Student: The target is a DUF192 domain-containing protein: MPLGIIQNLTRPLEIPLRVRVCSSYWERLRGLMFHPRLAPYEGILLVEPEEGRFQAAIHMLFMRFDIAVVWINRAGRVVDVRHARPWKGIYMPQQPASYILEIHPIHLSHFRVSDEVEITIL

The starting nanobody is: DVQLQESGGGLVQAGGSLRLSCAASGSTVRLVYQGWWRQAPGKEREFVARISDKGRILLADSVKGRFTISIDSAENTLALQMNRLKPEDTAVYYCFADGDDLYWGQGTQVTVSS

Predicted starting complex, target first:
């Protein structure tokens, strides 16, 4: 899985996020399932083949920790931000998204709807 | 792996200037961000400045207008020009680079006397 560097251009992070990029069907479905924990500046970026609300929905089954979920549209704008908890069902963004960032909950305050995000895939 | 080596630190009187440099050696990994953090005695490490591979600059509020960050593309050397130095700027300054991994230098001491 490629590495991605994520920066918020609107509210710049002092340490940009380093995430694994999940683009295949199975990588996106599995996400962070069965992982024991998440380091503060680690995470995953789900890349959806199409922009949509239903296609960008996530589930928290078999997750072992809380996450911050940031939905980003094709233009690089944040369209939704949620605190997702294990086994609490399905989370769907309020607006269509092409990217889903799943990161440590400490970053919930680092993203707001309408922020511009720069995604660099290595 | 990338190895980072800082230089240019030293003792300077308040109001003076210093220029820090950071040379990267080792593999030719793509670096997306490069920058500076500092740590004063008894305090946590604090962000100073960074620059992206596209030239986007972020400076900490405490150094805006006094510090300038740049990359010398010919020598691939990161620089931090520090002007109008204050005693509060006294710290060990660390170079960092972000690419396939997060790399840190060993630090260079900057001491600003009153």
């Amino acid at each position: 899985m490629p590495l991605g560097i994520i920066q918020n251009l609107t509210r710049p992070l002092e340490i940009p996020l380093r995430v694994r990029v999940c683009s295949s069907y199975w990588e996106r479905l599995r996400g962070l399932m069965f992982h024991p924990r998440l380091a503060p500046y680690e995470g995953i970026l789900l890349v959806e083949p199409e922009e949509g609300r239903f296609q960008a929905a996530i589930h928290m089954l078999f997750m072992r920790f809380d996450i911050a979920v940031v939905w980003i549209n094709r233009a690089g704008r944040v369209v939704d931000v949620r605190h997702a908890r294990p086994w609490k069902g399905i989370y769907m963004p309020q607006q269509p998204a092409s990217y889903i960032l799943e990161i440590h909950p400490i970053h919930l305050s680092h993203f707001r709807v309408s922020d511009e995000v720069e995604i660099t895939i290595l | 792996d990338v190895q980072l080596q800082e230089s240019g630190g030293g003792l300077v009187q308040a109001g003076g200037s210093l220029r820090l440099s950071c040379a990267a050696s080792g593999s030719t990994v793509r670096l997306v961000y490069q920058g500076w953090w500092r740590q004063a005695p008894g305090k946590e490490r604090e962000f100073v400045a960074r620059i992206s591979d596209k030239g986007r600059i972020l400076l900490a509020d405490s150094v805006k207008g006094r510090f300038t960050i740049s990359i010398d593309s010919a020598e691939n050397t990161l620089a931090l020009q520090m002007n109008r130095l204050k005693p509060e700027d006294t710290a060990v300054y660390y170079c960092f680079a972000d690419g396939d991994d997060l790399y840190w230098g060993q630090g260079t001491q900057v001491t600003v006397s009153s």

Tutor: All structures and outcomes here are computed predictions, not measurements, and real binding may differ.

Student: Numbering sequentially along each chain, is mutating the binder's Y to P at position 33, G to S at 99, D to I at 101 and L to F at 102 likely to strengthen binding?

Tutor: No, it probably weakens it. Neither the start nor this CDR1 and CDR3 variant is placed reliably on the target, so contacts cannot explain why.

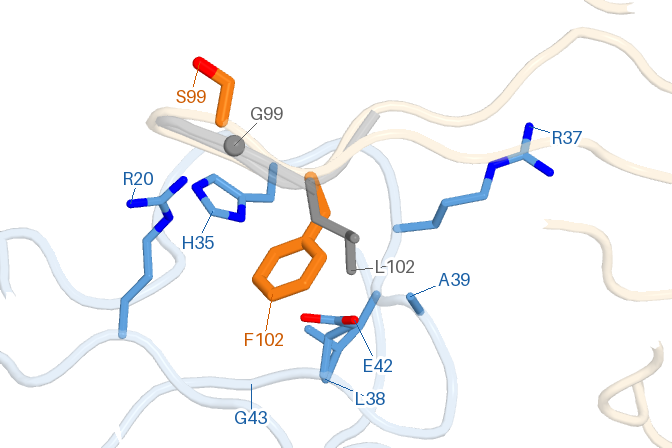
L to F at 102 and G to S at 99 (old binder overlaid on the new pose), with old side chains gray, new ones orange, and target residues including R20, L38 and E42 blue. Each close-up shows one of several predicted models, with close polar atoms joined by dashes; the description keeps to bonds found in a majority of the models.

Student: Do R to K at position 30, R to G at 50 in CDR2, D to R at 101 and L to Q at 102 improve binding?

Tutor: No, predicted binding is worse, again with no dependable pose to interpret.

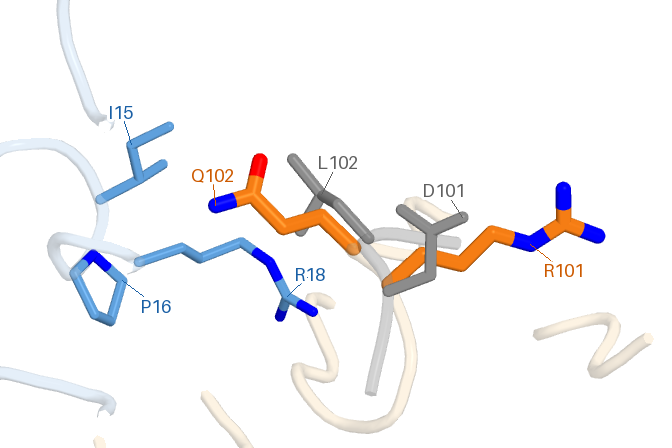
L to Q at 102 and D to R at 101, with target I15, P16 and R18.

Student: Can you tell me whether Y to V at position 33 damages the interface?

Tutor: No, binding likely stays about the same. Placement remains uncertain, and the mutation is not kept.

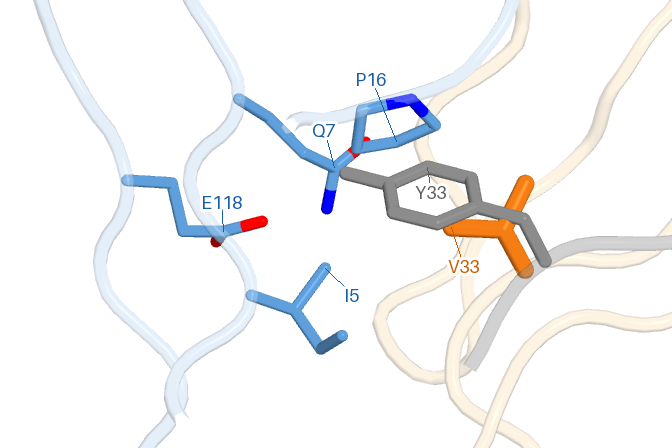
Y to V at 33, with target I5, Q7, P16 and E118.

Student: Are R to F at position 30, Y to Q at 33, D to S at 98 and D to F at 100 likely to strengthen binding?

Tutor: No, they probably weaken it, with no trustworthy contacts to say why. The start remains the parent sequence.

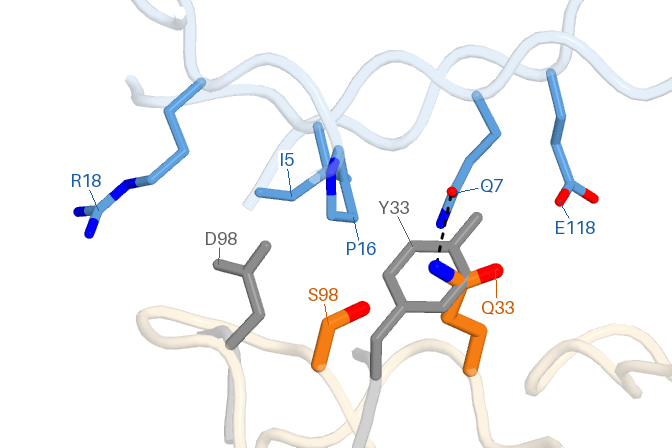
Y to Q at 33 and D to S at 98, with target Q7, P16 and R18.

Student: Does L to Y at position 102, in CDR3, make the nanobody bind better?

Tutor: Yes, predicted binding goes up, and this becomes the parent sequence. A defined pose emerges, with binder Y102 resting against target I15 and R18 and hydrogen bonding to the P16 backbone. Tyrosine plausibly suits this site by combining a broad ring with a polar hydroxyl.

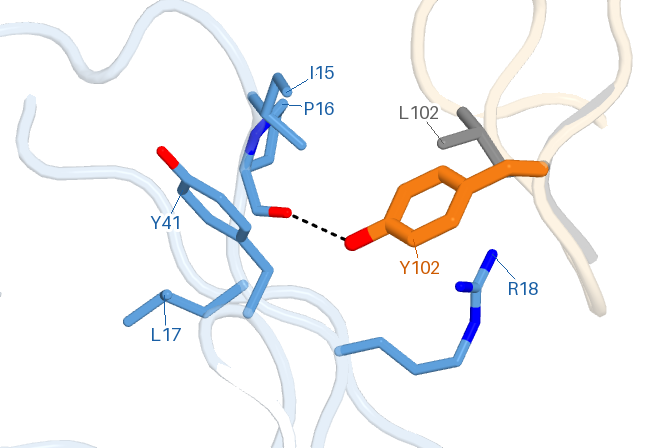
L to Y at 102, with target I15, P16 and R18.

Student: Binder Y33 now touches target I5, Q7 and P16 and hydrogen bonds to E118. Binder R56 touches target L9 and pairs with E118, while binder D98 pairs with target R18. Do Y to H at position 33, R to K at 56 and D to M at 98 damage the interface?

Tutor: No, they likely benefit binding, and all carry forward. H33 keeps target Q7 and P16, K56 has no lasting contact, and M98 lies against target I5, P16, L17 and R18. Binder G99 loses a backbone hydrogen bond to target R18, but binder D101 gains a salt bridge to it, and Y102 adds hydrogen bonds to the target's R18 and Y41 backbones. These gains may outweigh the losses, though no single mutation can take the credit.

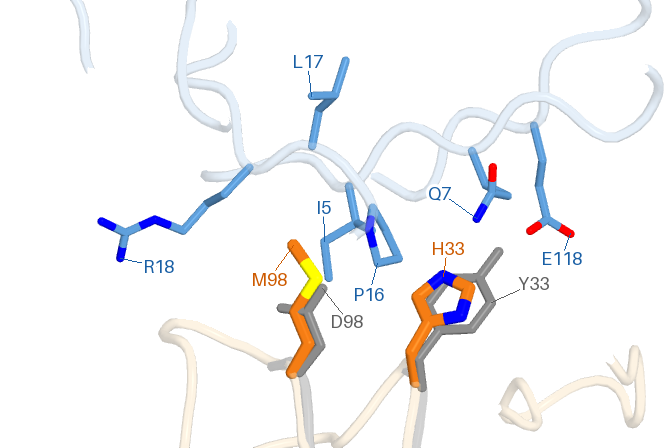
Y to H at 33 and D to M at 98, with target I5, Q7, P16 and R18.

Student: Is M to W at position 98, against target I5 and P16 through R18, likely to strengthen binding?

Tutor: No, it probably weakens it greatly. The pose becomes uncertain, perhaps because rigid tryptophan is too bulky for the space that flexible methionine fills.

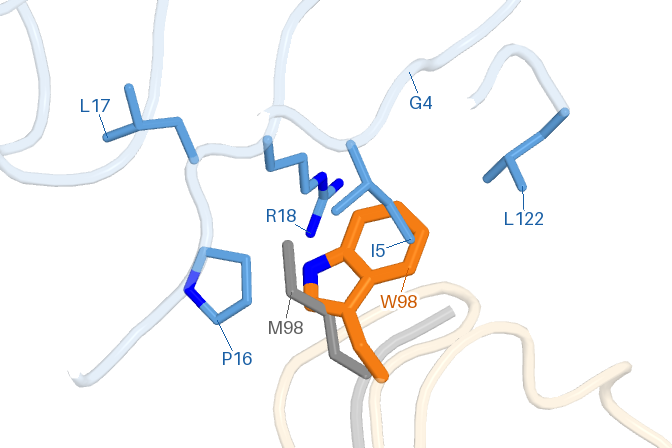
M to W at 98, with target I5, P16, L17 and R18.

Student: Binder R50 hydrogen bonds to the target's L13 and E14 backbones and touches P16, G99 grazes target I5 and L122, and the D100 backbone bonds to target R18. Do R to K at position 50, G to D at 99, D to N at 100 and Y to R at 102 improve binding?

Tutor: No, predicted binding is far worse, with no reliable pose. Losing the tyrosine's contacts is a plausible cause, but this variant does not isolate it.

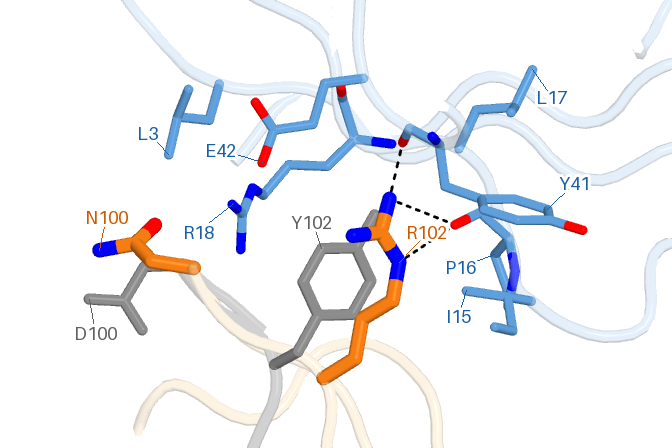
Y to R at 102 and D to N at 100, with target I15, R18 and Y41.

Student: Binder L58, in CDR2, touches target P12, while binder D100 and D101 engage target R18. Do L to P at position 58, D to V at 100 and D to L at 101 damage the interface?

Tutor: Yes, binding likely suffers badly, and placement becomes unclear. Proline may distort the backbone, and leucine cannot keep the salt bridge.

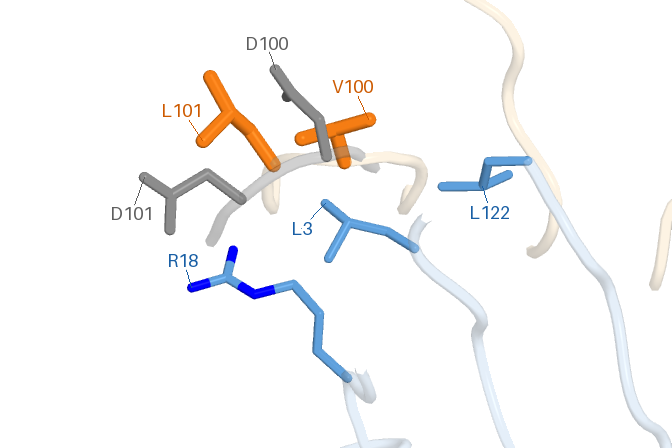
D to V at 100 and D to L at 101, with target L3, R18 and L122.

Student: Binder K56 has no stable partner. Is K to R at position 56 likely to strengthen binding?

Tutor: Yes, likely, and the reversal enters the parent sequence. R56 again touches target L9 and forms a salt bridge with E118. Arginine's longer reach and broader charged tip probably make the difference, so the earlier gain seems to come despite the lysine.

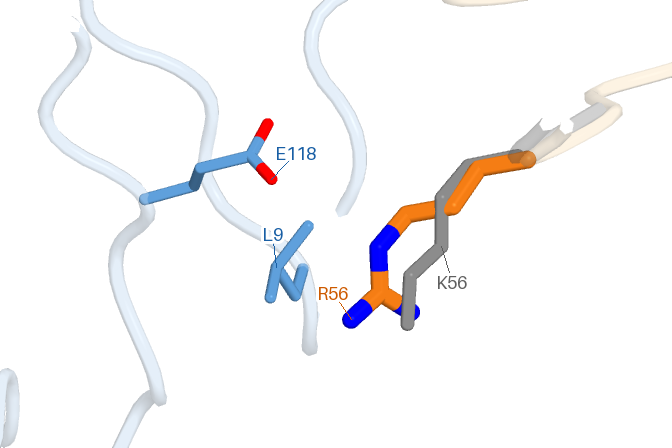
K to R at 56, with target L9 and E118.

Student: Binder R30 skims target T120 through L122, R50 holds target L13, E14 and P16, F96 lacks a regular partner, and M98 covers target I5 and P16 through R18. Do R to T at position 30, R to K at 50, F to W at 96 and M to L at 98 improve binding?

Tutor: Yes, predicted binding rises, making this the parent sequence. T30 has no persistent contact, K50 bonds to the target's L13 backbone and touches E14 and P16, W96 reaches target P16, and L98 keeps target I5 and P16. The larger ring at 96 may complement the shorter leucine, but their contributions cannot be separated.

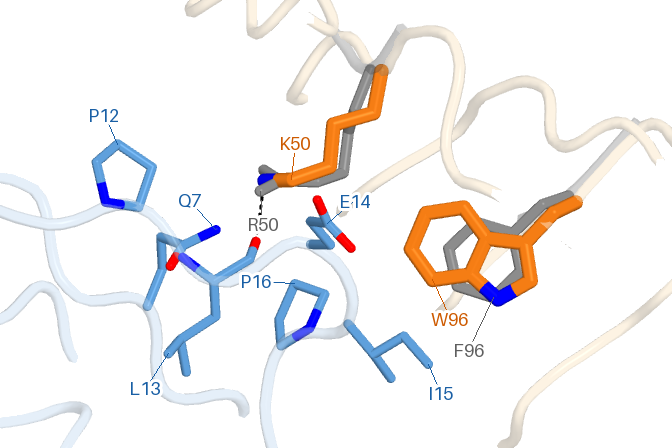
R to K at 50 and F to W at 96, with target L13, E14 and P16.

Student: Beside K50, binder L58 touches target P12 and E14, and Y102 still holds target I15, P16, R18 and Y41. Do K to L at position 50, L to H at 58 and Y to R at 102 damage the interface?

Tutor: Yes, binding likely suffers severely. No clear pose remains, possibly because the hydrogen bonds from both 50 and 102 are disrupted.

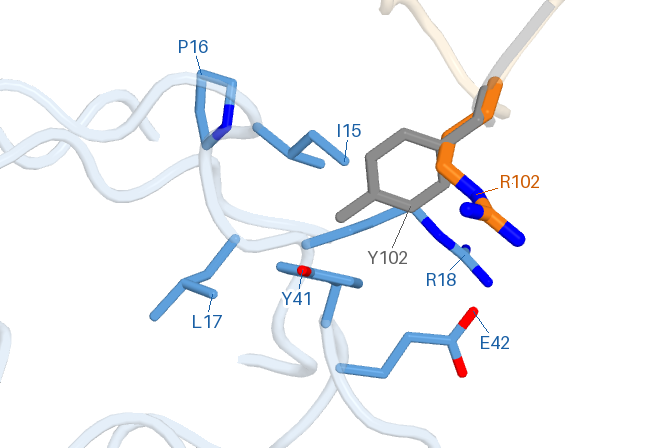
Y to R at 102, overlaid on the earlier pose, with target I15, R18 and Y41.

Student: Are R to D at position 56, L to F at 58 and D to N at 100 likely to strengthen binding? The old residues' target partners include E118, P12 and R18, respectively.

Tutor: No, they probably weaken it sharply. F58 keeps target P12 and N100 keeps the backbone bond to target R18, but binder positions 50 and 58 both lose target E14. D56 puts a negative charge beside target E118, so repulsion is a likely contributor.

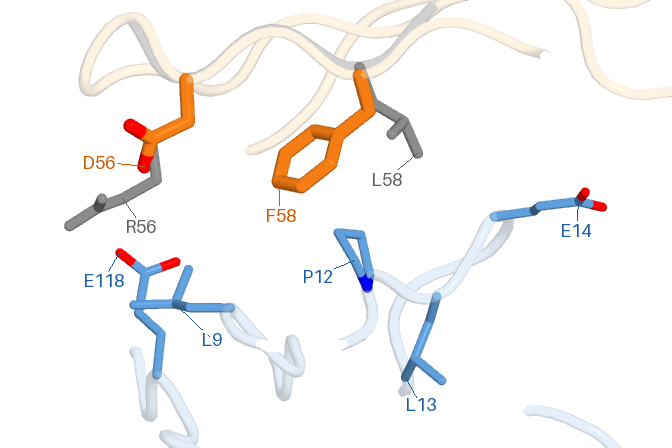
L to F at 58 and R to D at 56, with target P12, E14 and E118.

Student: Binder H33 rests on target Q7 and P16. Does H to T at position 33, with R to G at 56, L to K at 58 and D to S at 100, improve binding?

Tutor: No, predicted binding falls steeply and the pose is unresolved. Removing the salt bridge while disturbing several packing sites may be too much.

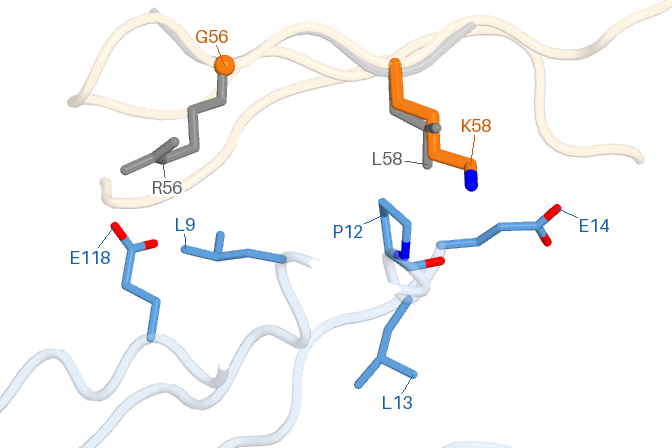
L to K at 58 and R to G at 56, overlaid on the earlier pose, with target L9, P12 and E118.

Student: Does Y to A at position 102 alone, removing the ring from target I15 and R18, damage the interface?

Tutor: Yes, binding likely suffers greatly, with no credible pose left. Alanine presumably cannot replace tyrosine's packing or its reach to the target backbone.

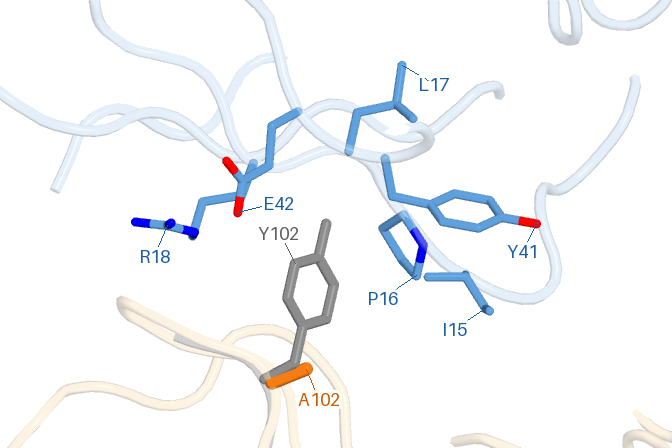
Y to A at 102, overlaid on the earlier pose, with target I15, P16, R18 and Y41.

Student: At the same site, is Y to R at position 102 likely to strengthen binding?

Tutor: No, it probably weakens it drastically, and placement is again unreliable. Arginine is long but lacks the aromatic ring, and target R18 may repel it. This could account for the earlier combinations containing it.

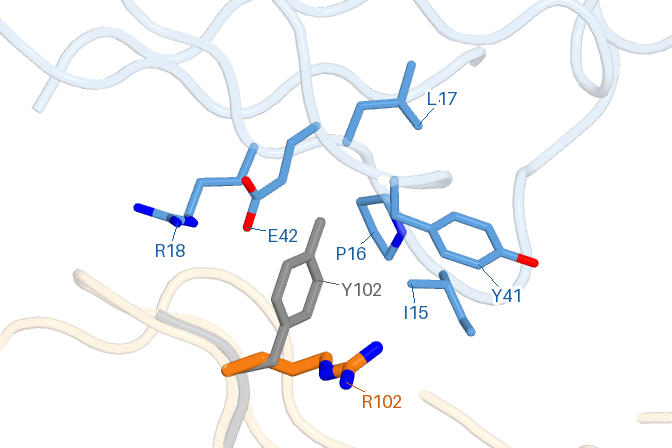
Y to R at 102, overlaid on the earlier pose, with target I15, R18 and E42.

Student: Do R to D at position 56, D to Y at 100 and Y to W at 102, replacing partners of target E118 and R18, improve binding?

Tutor: No, predicted binding is worse. D56 faces the like charge of target E118, and W102 touches target I15 and P16 without tyrosine's hydrogen bonds. Binder W37 and W96 lose target E14 and P16, respectively. Y100 keeps the backbone bond and adds packing against target L3 and L122, which may cushion the losses.

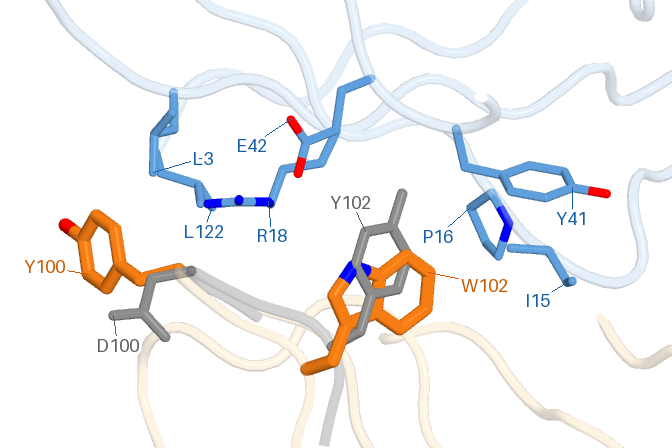
Y to W at 102 and D to Y at 100, with target L3, I15, P16 and L122.

Student: Binder L98 sits against target I5 and P16. Does L to E at position 98 damage the interface?

Tutor: Yes, binding likely suffers heavily, leaving no settled pose. Burying a charge on this nonpolar patch is probably costly. Aspartate here pairs with target R18 in an earlier parent sequence, but glutamate apparently finds no equivalent arrangement in this one.

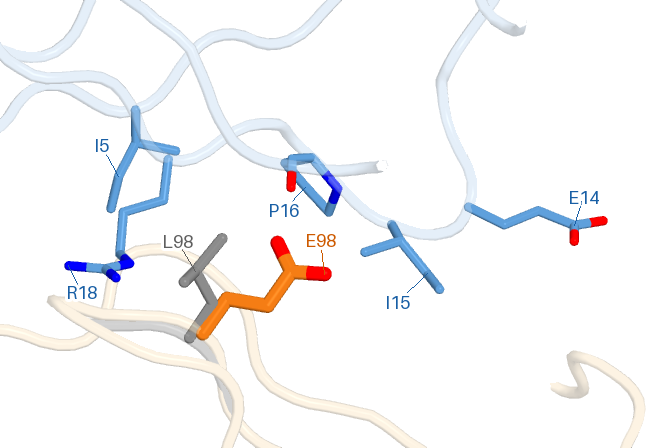
L to E at 98, overlaid on the earlier pose, with target I5, P16 and R18.

Student: Is R to F at position 56, replacing the partner of target L9 and E118, likely to strengthen binding?

Tutor: No, it probably weakens it greatly. F56 contacts target Q7, L9 and P12, and binder K54 gains a hydrogen bond to target T120. However, the salt bridge disappears, as do K50's packing with target E14 and Y102's bond to the target R18 backbone. Extra packing seems a poor substitute for the charge pair.

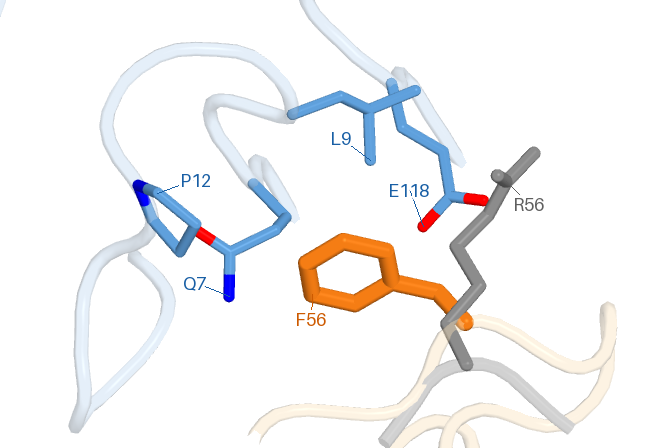
R to F at 56, with target Q7, L9, P12 and E118.

Student: Which design comes out best?

Tutor: The variant that introduces T30, K50, W96 and L98, while retaining H33, Y102 and the restored R56. It has a confidently modelled interface and is predicted to bind far better than the start: DVQLQESGGGLVQAGGSLRLSCAASGSTVTLVHQGWWRQAPGKEREFVAKISDKGRILLADSVKGRFTISIDSAENTLALQMNRLKPEDTAVYYCWALGDDYYWGQGTQVTVSS

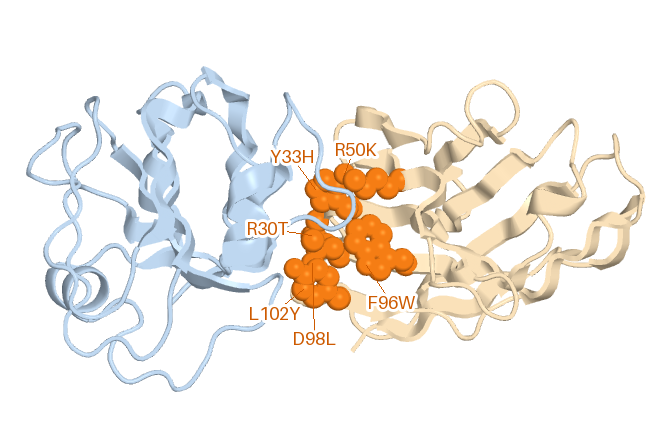
The final complex, with the target pale blue, the binder pale orange, and side chains that differ from the start as orange spheres.

Student: What does this target want from a binder?

Tutor: The predictions favor a binder that follows the target's P12 to R18 stretch. The clearest preferences are tyrosine at 102 for packing and hydrogen bonds to the target backbone, arginine at 56 for target L9 and E118, and a medium-sized nonpolar residue at 98 for target I5 and P16.

Binder H33, K50 and W96 surround target P16, while binder L58 and framework W37 and F47 meet target E14, though their individual value is untested. Position 100 bonds through its backbone, so its side chain may matter less.

The predictions disfavor alanine or arginine at 102, tryptophan or glutamate at 98, and giving up the salt bridge at 56.